The target is a bacterial protein containing an (S)-ureidoglycine aminohydrolase cupin domain. Its binding site spans several strands and neighbouring loops, and the binder was a 121-residue nanobody.

Target sequence: MATPTSSAHDTANIDLGAKAEKPNATIPGTADAAVTVWEDDRIDTGLWECTPGAFAATRVGYTEICTILSGTVTLEVEGAEPELFGPGDVMVTPSGWEGTWIVHEPLRKHYTIIKD

Starting nanobody: QWQLVESGGGLVQAGGSLRLSCTASGFDFSASTMGWYRQTAGNEREWVALISTDGYEMYADSVKGRFTISRDNAKNTVYLQMNSLKPEDTAVYYCTAIAYPGPGSRPELYWGQGTPVTVSS

The predicted pose of the binder on its target:
């Protein structure tokens, strides 16, 4: 009995489809798109991209681990100094996290959501 | 070796205007996203505005419609025109750059020394 691999190759060039405006955008026109590589009742992992812009985000019931593949983003969290992330950087936004994402350049990331 | 030098801050009455300038050196200005943050006493620095290499402008909700960011690549200078100023705009304003120090390098967030702005009621 074989369990197949779920995978994405050449992640910088995978077409993620048409972007849609984020409902949580704080700058109008901020839009994203995503494709799932694997999803089950514990984990959701895939690719995501976003236009320059800004949006508010919360993590309710899950932790998200992200690796930035291209572009730049600054995270603003109450009680902390702004933090810049770019290609090759890893961020973890744990369950309970709240903040604002300020996307400076077209941003692409690999994300893994780990459900509580 | 890089520098960001702000100027134009000062004291102004509510409803007034100020124009901040920031002159950059020691990195490729035209390849850098430029911006402004501000810090009120006892708080973290917060984003105000930024302008991409292509001239795309983004503003925090609290300043949208009142502040305008612009850049002059020939002068390595970014500007913040602040109109209809409110006492809540009182802060130290920091020029910022998202710069790549070299080919293939990680981007870095550069900070100026800050220029104080006080808006009296």
């Amino acid at each position: 009995m074989a369990t197949p691999t779920s995978s994405a190759h050449d992640t910088a060039n995978i077409d993620l489809g048409a972007k849609a405006e984020k409902p949580n955008a704080t700058i109008p026109g901020t839009a994203d798109a995503a494709v799932t590589v694997w999803e089950d009742d514990r984990i959701d992992t895939g690719l995501w991209e976003c236009t320059p812009g800004a949006f508010a985000a919360t993590r309710v019931g899950y932790t998200e681990i992200c690796t930035i593949l291209s572009g730049t983003v600054t995270l603003e969290v109450e009680g902390a100094e702004p933090e810049l992330f770019g290609p090759g950087d890893v961020m973890v936004t744990p369950s309970g996290w709240e903040g604002t994402w300020i996307v400076h350049e077209p941003l692409r990331k690999h994300y893994t959501i780990i459900k509580d | 070796q890089w520098q960001l030098v702000e100027s134009g801050g000062g004291l102004v009455q509510a409803g007034g205007s100020l124009r901040l300038s920031c002159t950059a050196s020691g990195f490729d200005f035209s390849a850098s996203t430029m911006g402004w943050y501000r810090q009120t006493a006892g708080n973290e620095r917060e984003w105000v505005a930024l302008i991409s290499t292509d001239g795309y402008e983004m503003y925090a909700d609290s300043v949208k419609g009142r502040f305008t960011i612009s850049r002059d690549n020939a002068k390595n200078t970014v500007y913040l025109q602040m109109n209809s100023l409110k006492p809540e705009d009182t802060a130290v304003y920091y020029c910022t750059a998202i710069a790549y120090p070299g080919p293939g390098s990680r981007p870095e967030l550069y900070w100026g020394q800050g220029t104080p702005v006080t808006v009296s009621s």

Numbering runs sequentially along each chain, not by an antibody scheme. The site offered nonpolar surfaces at I27, P52, P82, L84 and I102, a histidine at H104, and the acidic residues E76, E81, D89 and E105. The nanobody met it with CDR2, CDR3 and part of its framework.

Each variant was made from the running best and compared with it. All structures and binding effects here are computed, and only experiments could confirm them.

## Variant 1: M58→L

With M58→L in CDR2, predicted binding was essentially unchanged. Leucine lay against target I27, P52 and G53 just as methionine had, so a nonpolar side chain of similar size seemed to serve equally well here. The starting design remained the running best.

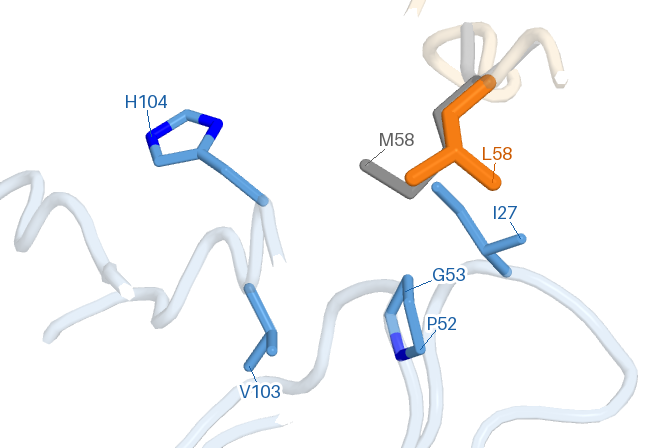
M58→L is shown with the old side chain in gray, the new one in orange, and target residues including I27, P52 and G53 in blue. Each close-up shows one of several predicted models, with close polar atoms joined by dashes; only those that persist from model to model count as bonds in the text.

## Variant 2: Y59→F

Y59→F in CDR2 also left predicted binding about level. The tyrosine had only grazed target I27, and phenylalanine made no lasting contact, suggesting that the hydroxyl contributed little. Tyrosine was retained.

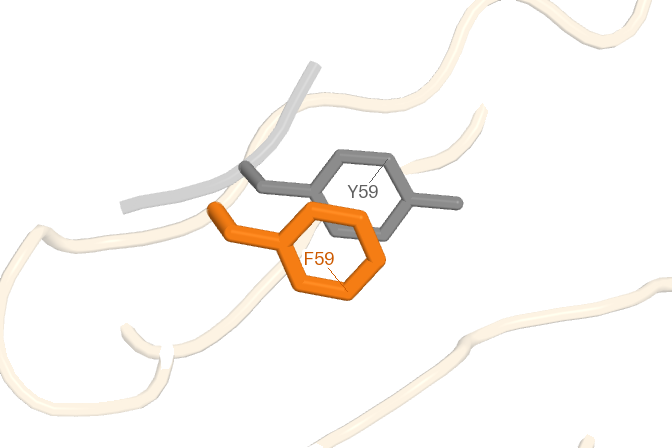
Y59→F is shown with no target residue near enough to be drawn.

## Variant 3: M58→Y

Predicted binding was weaker with M58→Y. Methionine had fitted against target I27, P52 and G53, whereas the variant could not be placed reliably. A rigid aromatic ring may be too bulky for that spot.

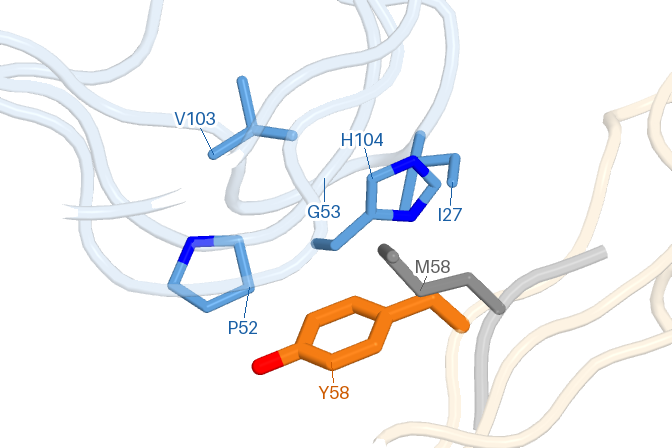
M58→Y appears beside target I27, P52 and G53.

## Variant 4: I98→Q + R106→H

The CDR3 pair I98→Q + R106→H gave weaker predicted binding. Binder I98 had rested on target L84 and H104, and R106 had formed a salt bridge with target D89. The new pose was uncertain, and the cost could have come from making a nonpolar contact polar, from losing the charge, or from both.

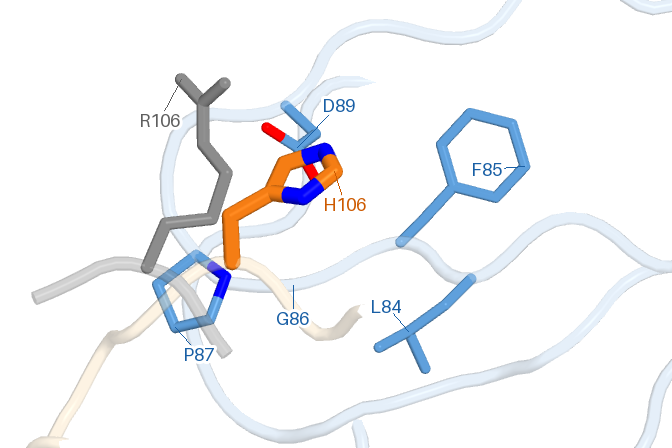
R106→H is laid onto the earlier design's pose, near target G86, P87 and D89.

## Variant 5: L50→V

L50→V in CDR2 made no real difference to predicted binding and was not kept. Leucine had leaned on target H104, which the shorter valine scarcely reached. That nonpolar contact was apparently worth little.

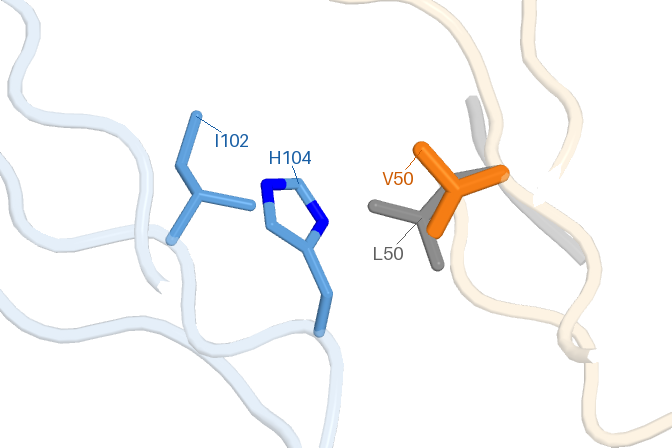
L50→V is shown with target I102 and H104.

## Variant 6: Y100→D

After Y100→D in CDR3, predicted binding was weaker. Tyrosine had only brushed target T72 and E105, and the variant had no dependable pose, so the contacts explain little. Repulsion between the new aspartate and target E105 is one possibility.

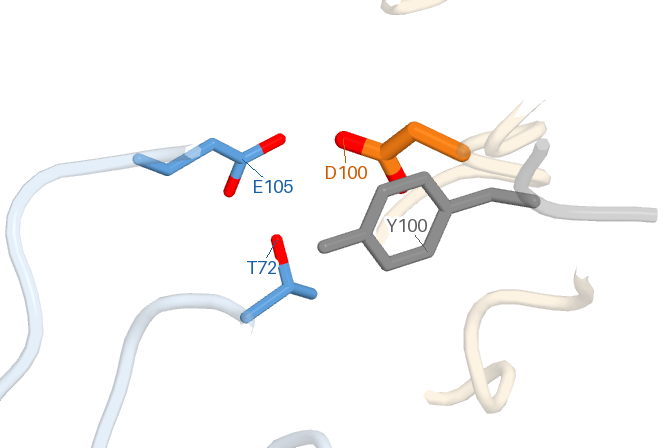
Y100→D appears next to target T72 and E105.

## Variant 7: E108→W

E108→W, also in CDR3, weakened predicted binding. Glutamate had made just a glancing contact with target L84, and no trustworthy arrangement emerged for tryptophan. The large ring may have disturbed the loop, although the contacts do not establish a cause.

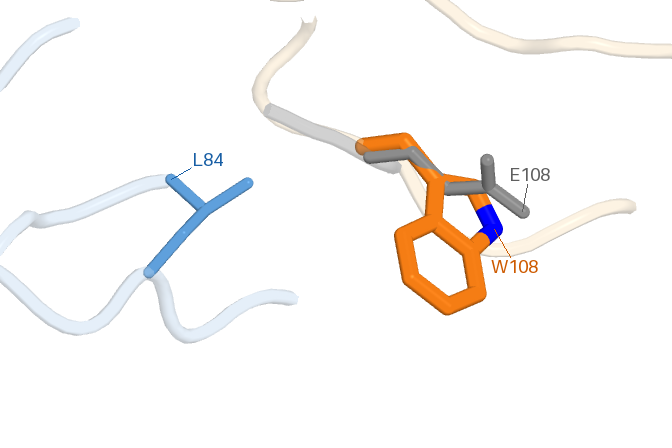
E108→W is shown near target L84.

## Variant 8: S52→L

Predicted binding became stronger with S52→L in CDR2. Serine had made no consistent contact, while leucine reached target P52 and H104, probably gaining from nonpolar packing against their rings.

Elsewhere, binder E44 picked up a contact with target E81, and binder L50, Y56 and P107 eased away from target H104, P52 and G86, respectively. This variant became the running best.

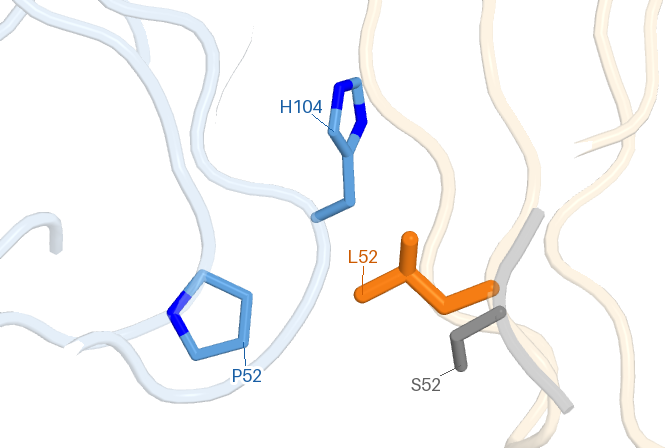
Binder S52→L is shown with target P52 and H104.

## Variant 9: L109→Y

L109→Y in CDR3 made predicted binding much weaker. Leucine had sat against L84 on a target strand, and the tyrosine variant could not be positioned with confidence. This leucine-to-leucine contact may have had no room for a longer aromatic side chain with a polar tip.

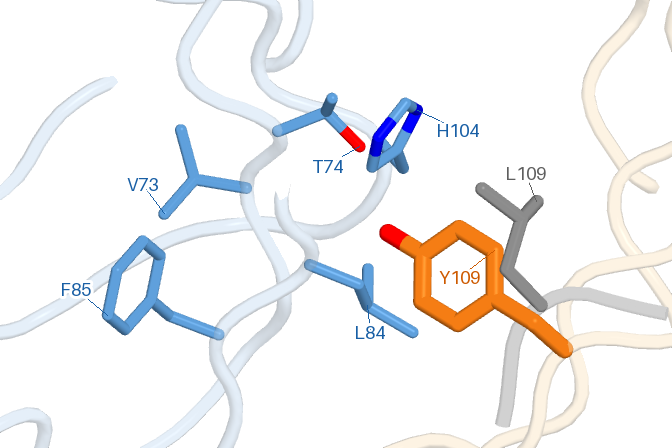
L109→Y is overlaid on the earlier design's pose, beside target T74, L84 and H104.

## Variant 10: L52→I + M58→L

Combining L52→I + M58→L led to far weaker predicted binding. Binder L52 had covered target P52 and H104, and M58 had covered target I27 and G53, but the variant's pose was unreliable. Isoleucine branches closer to the backbone than leucine and may have fitted poorly. However, M58→L had been harmless only in a design with serine at 52, so neither substitution can be blamed alone.

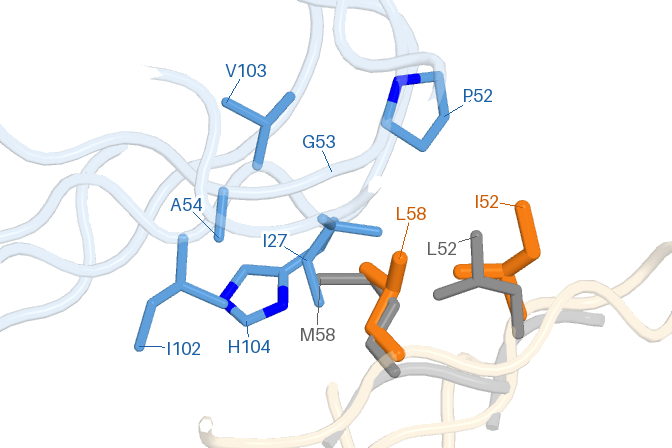
L52→I + M58→L is shown among target I27, P52, G53 and H104.

## Variant 11: L50→E + Y56→A

The CDR2 pair L50→E + Y56→A produced stronger predicted binding. Where leucine had by now only skimmed target I102 and H104, glutamate lay against H104 and formed a hydrogen bond with it. A carboxylate suits histidine, whose ring can donate such a bond.

Alanine gave up the tyrosine's faint contacts with target I27, P28 and P52, and binder K64 lost a hydrogen bond to the backbone of target T26. The bond to H104 is a plausible source of the gain, but removing the tyrosine may also have helped. Both substitutions entered the running best.

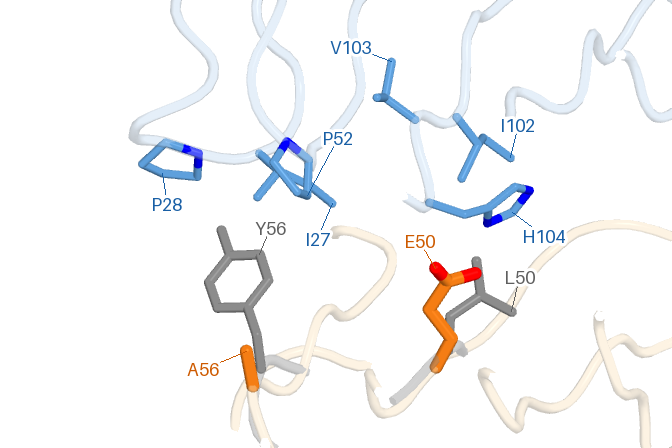
L50→E + Y56→A appears with target I27, P28, P52, I102 and H104.

## Variant 12: M58→W

With M58→W, predicted binding was much weaker. Methionine had touched target I27, P52 and G53, while tryptophan kept only P52. Together with the tyrosine result, this suggests that the patch accepts a slim aliphatic chain more readily than a broad ring.

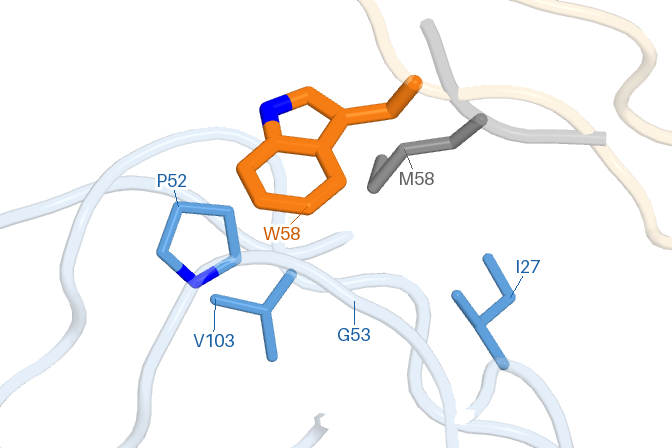
M58→W is shown against target I27, P52 and G53.

## Variant 13: E50→L + M58→L

Far weaker predicted binding followed E50→L + M58→L. Binder position 50 traded its hydrogen bond with target H104 for packing against I102, and position 58 held target I27 and G53 but lost P52.

The framework contacts shifted too. Binder E44 and W47 lost hydrogen bonds to target G79 and E76, respectively, although binder Y37 gained one to E76. The large drop may therefore reflect a wider change in how the nanobody sat.

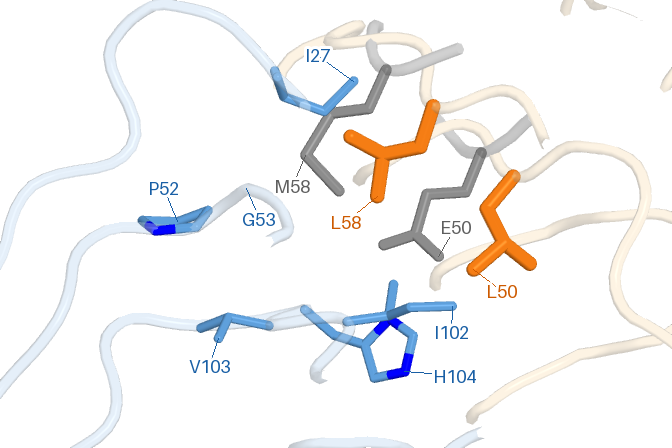
E50→L + M58→L appears beside target I27, P52, G53, I102 and H104.

## Variant 14: L52→S + P107→N

L52→S + P107→N weakened predicted binding. Serine gave up the leucine's contact with target P52, while asparagine in CDR3 kept the proline's contact with target T72 but lost P87. Binder E44 also lost its hydrogen bond to target G79. Reversing the earlier gain at position 52 probably contributed, but the proline's share was not isolated.

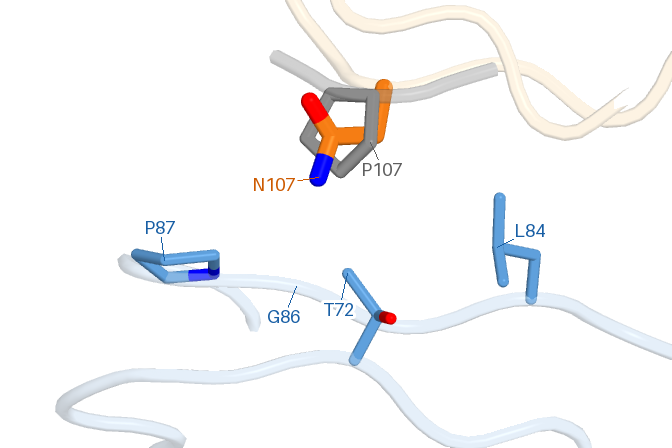
P107→N is shown with target T72, G86 and P87.

## Variant 15: E50→L + L109→I

For E50→L + L109→I, predicted binding came out weaker. Isoleucine preserved the contact with target L84, whereas leucine at 50 could not hydrogen bond to target H104 and hardly reached it. Binder Y37 again gained a bond to target E76. The contacts point toward the loss of glutamate, though a cost from isoleucine cannot be excluded.

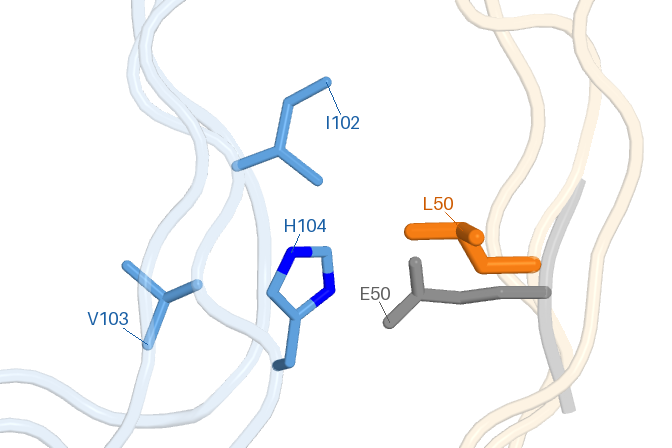
E50→L appears near target I102, V103 and H104.

## Variant 16: A56→M

A56→M in CDR2 strengthened predicted binding. Alanine had made no stable contact, while methionine extended to target P52, and binder K64 regained its hydrogen bond to the backbone of target T26. A flexible nonpolar chain could presumably settle onto the proline ring alongside binder L52. The substitution was carried into the running best.

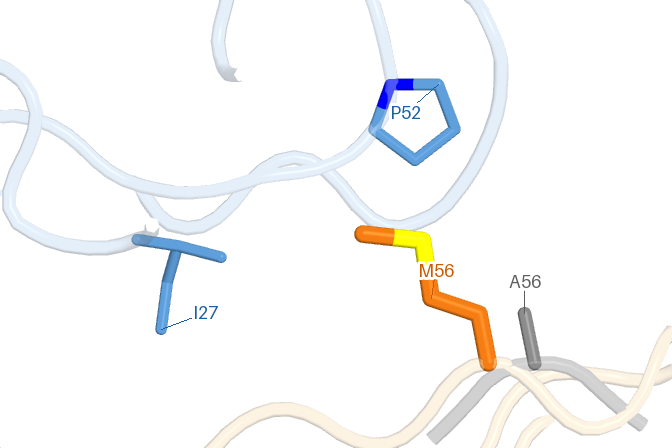
A56→M is shown with target I27 and P52.

## Variant 17: P107→M

Predicted binding was far weaker after P107→M. Methionine still touched target T72, as proline had, and binder W47 gained a contact with target I27, but binder Y100 lost a hydrogen bond to target E105. Proline restricts the backbone, so its main role may have been to hold CDR3 in shape.

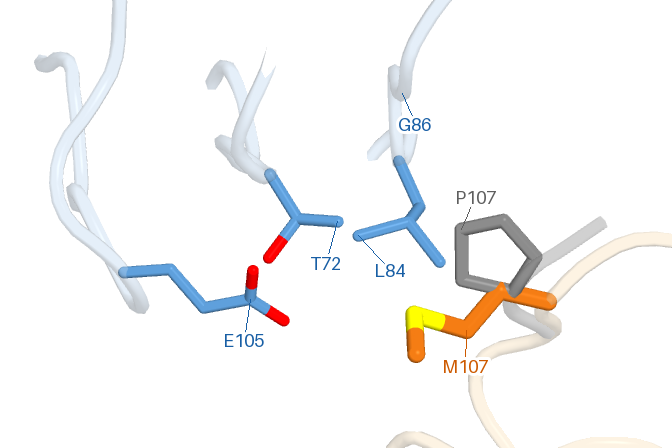
P107→M appears among target T72, L84, G86 and E105.

## Variant 18: Y100→D

Tried on the current running best, Y100→D again gave weaker predicted binding. This time tyrosine had been hydrogen bonded to target E105, and aspartate made no persistent contact. Being shorter and negatively charged, it was probably a poor partner for that glutamate. New packing by binder W47 and P107 did not make up the difference.

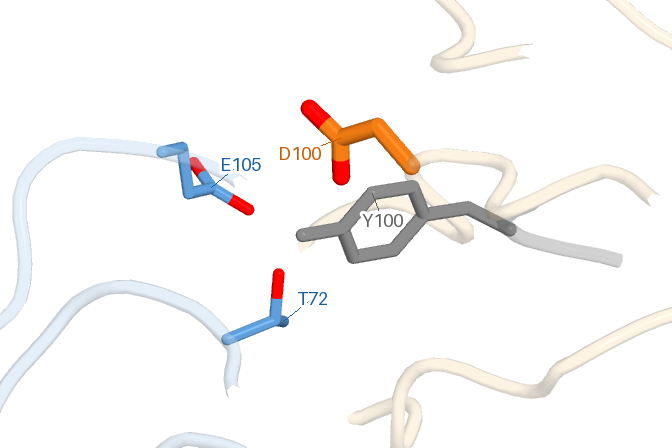
Y100→D is shown beside target T72 and E105.

## Variant 19: R106→N

R106→N left predicted binding about the same. Arginine had formed a salt bridge with target D89 and a hydrogen bond to the backbone of target P87, while asparagine only grazed both. Binder P107 gained a contact with target G86, which may have compensated, or the arginine's bonds may simply have added little. The running best kept arginine.

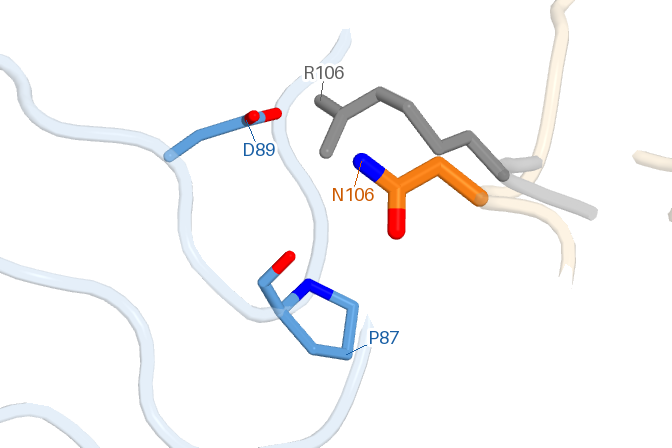
R106→N appears with target P87 and D89.

## The final design and what the target favors

The best design overall was variant 16, which differed from the start by L50→E + S52→L + Y56→M. Its predicted binding was much stronger than that of the starting nanobody, and its interface was modelled with confidence.

Final nanobody: QWQLVESGGGLVQAGGSLRLSCTASGFDFSASTMGWYRQTAGNEREWVAEILTDGMEMYADSVKGRFTISRDNAKNTVYLQMNSLKPEDTAVYYCTAIAYPGPGSRPELYWGQGTPVTVSS

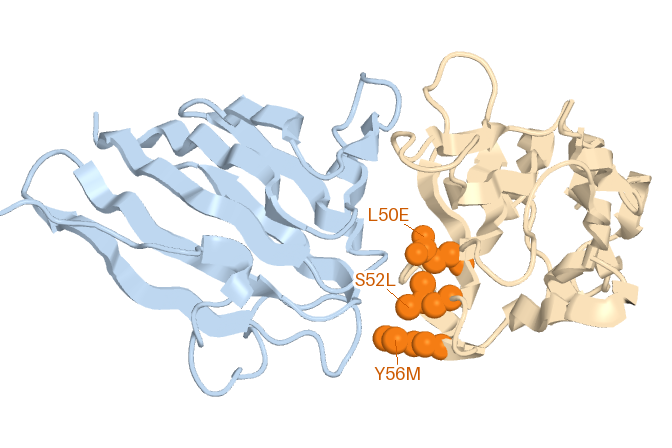
The whole final complex is shown with the target in pale blue, the binder in pale orange, and the side chains that differ from the start as orange spheres.

In CDR2, the predictions favored a hydrogen bond partner for target H104 next to a cluster of nonpolar side chains around target P52 and I27. Glutamate at binder position 50 supplied the bond, although it was never tested alone. Leucine at 52 and methionine at 56 each improved predicted binding as single substitutions, and methionine at 58 completed the cluster. Leucine at 58 was tolerated in the starting design, but both later pairs containing it fared much worse.

In CDR3, they favored keeping aliphatic I98 and L109 against target L84, proline at 107 beside target T72, and tyrosine at 100 within reach of target E105. The salt bridge from binder R106 appeared dispensable. The framework contacts were never varied: binder Y37 and W111 lay on target P82, R45 paired with target E81, and W47 met target E76 and I102.

The predictions argued against aromatic rings at binder positions 58 and 109, tryptophan at 108, aspartate at 100, and replacing P107. Overall, they favored medium-sized nonpolar side chains on this target's nonpolar patches, with polar partners placed for its H104 and E105.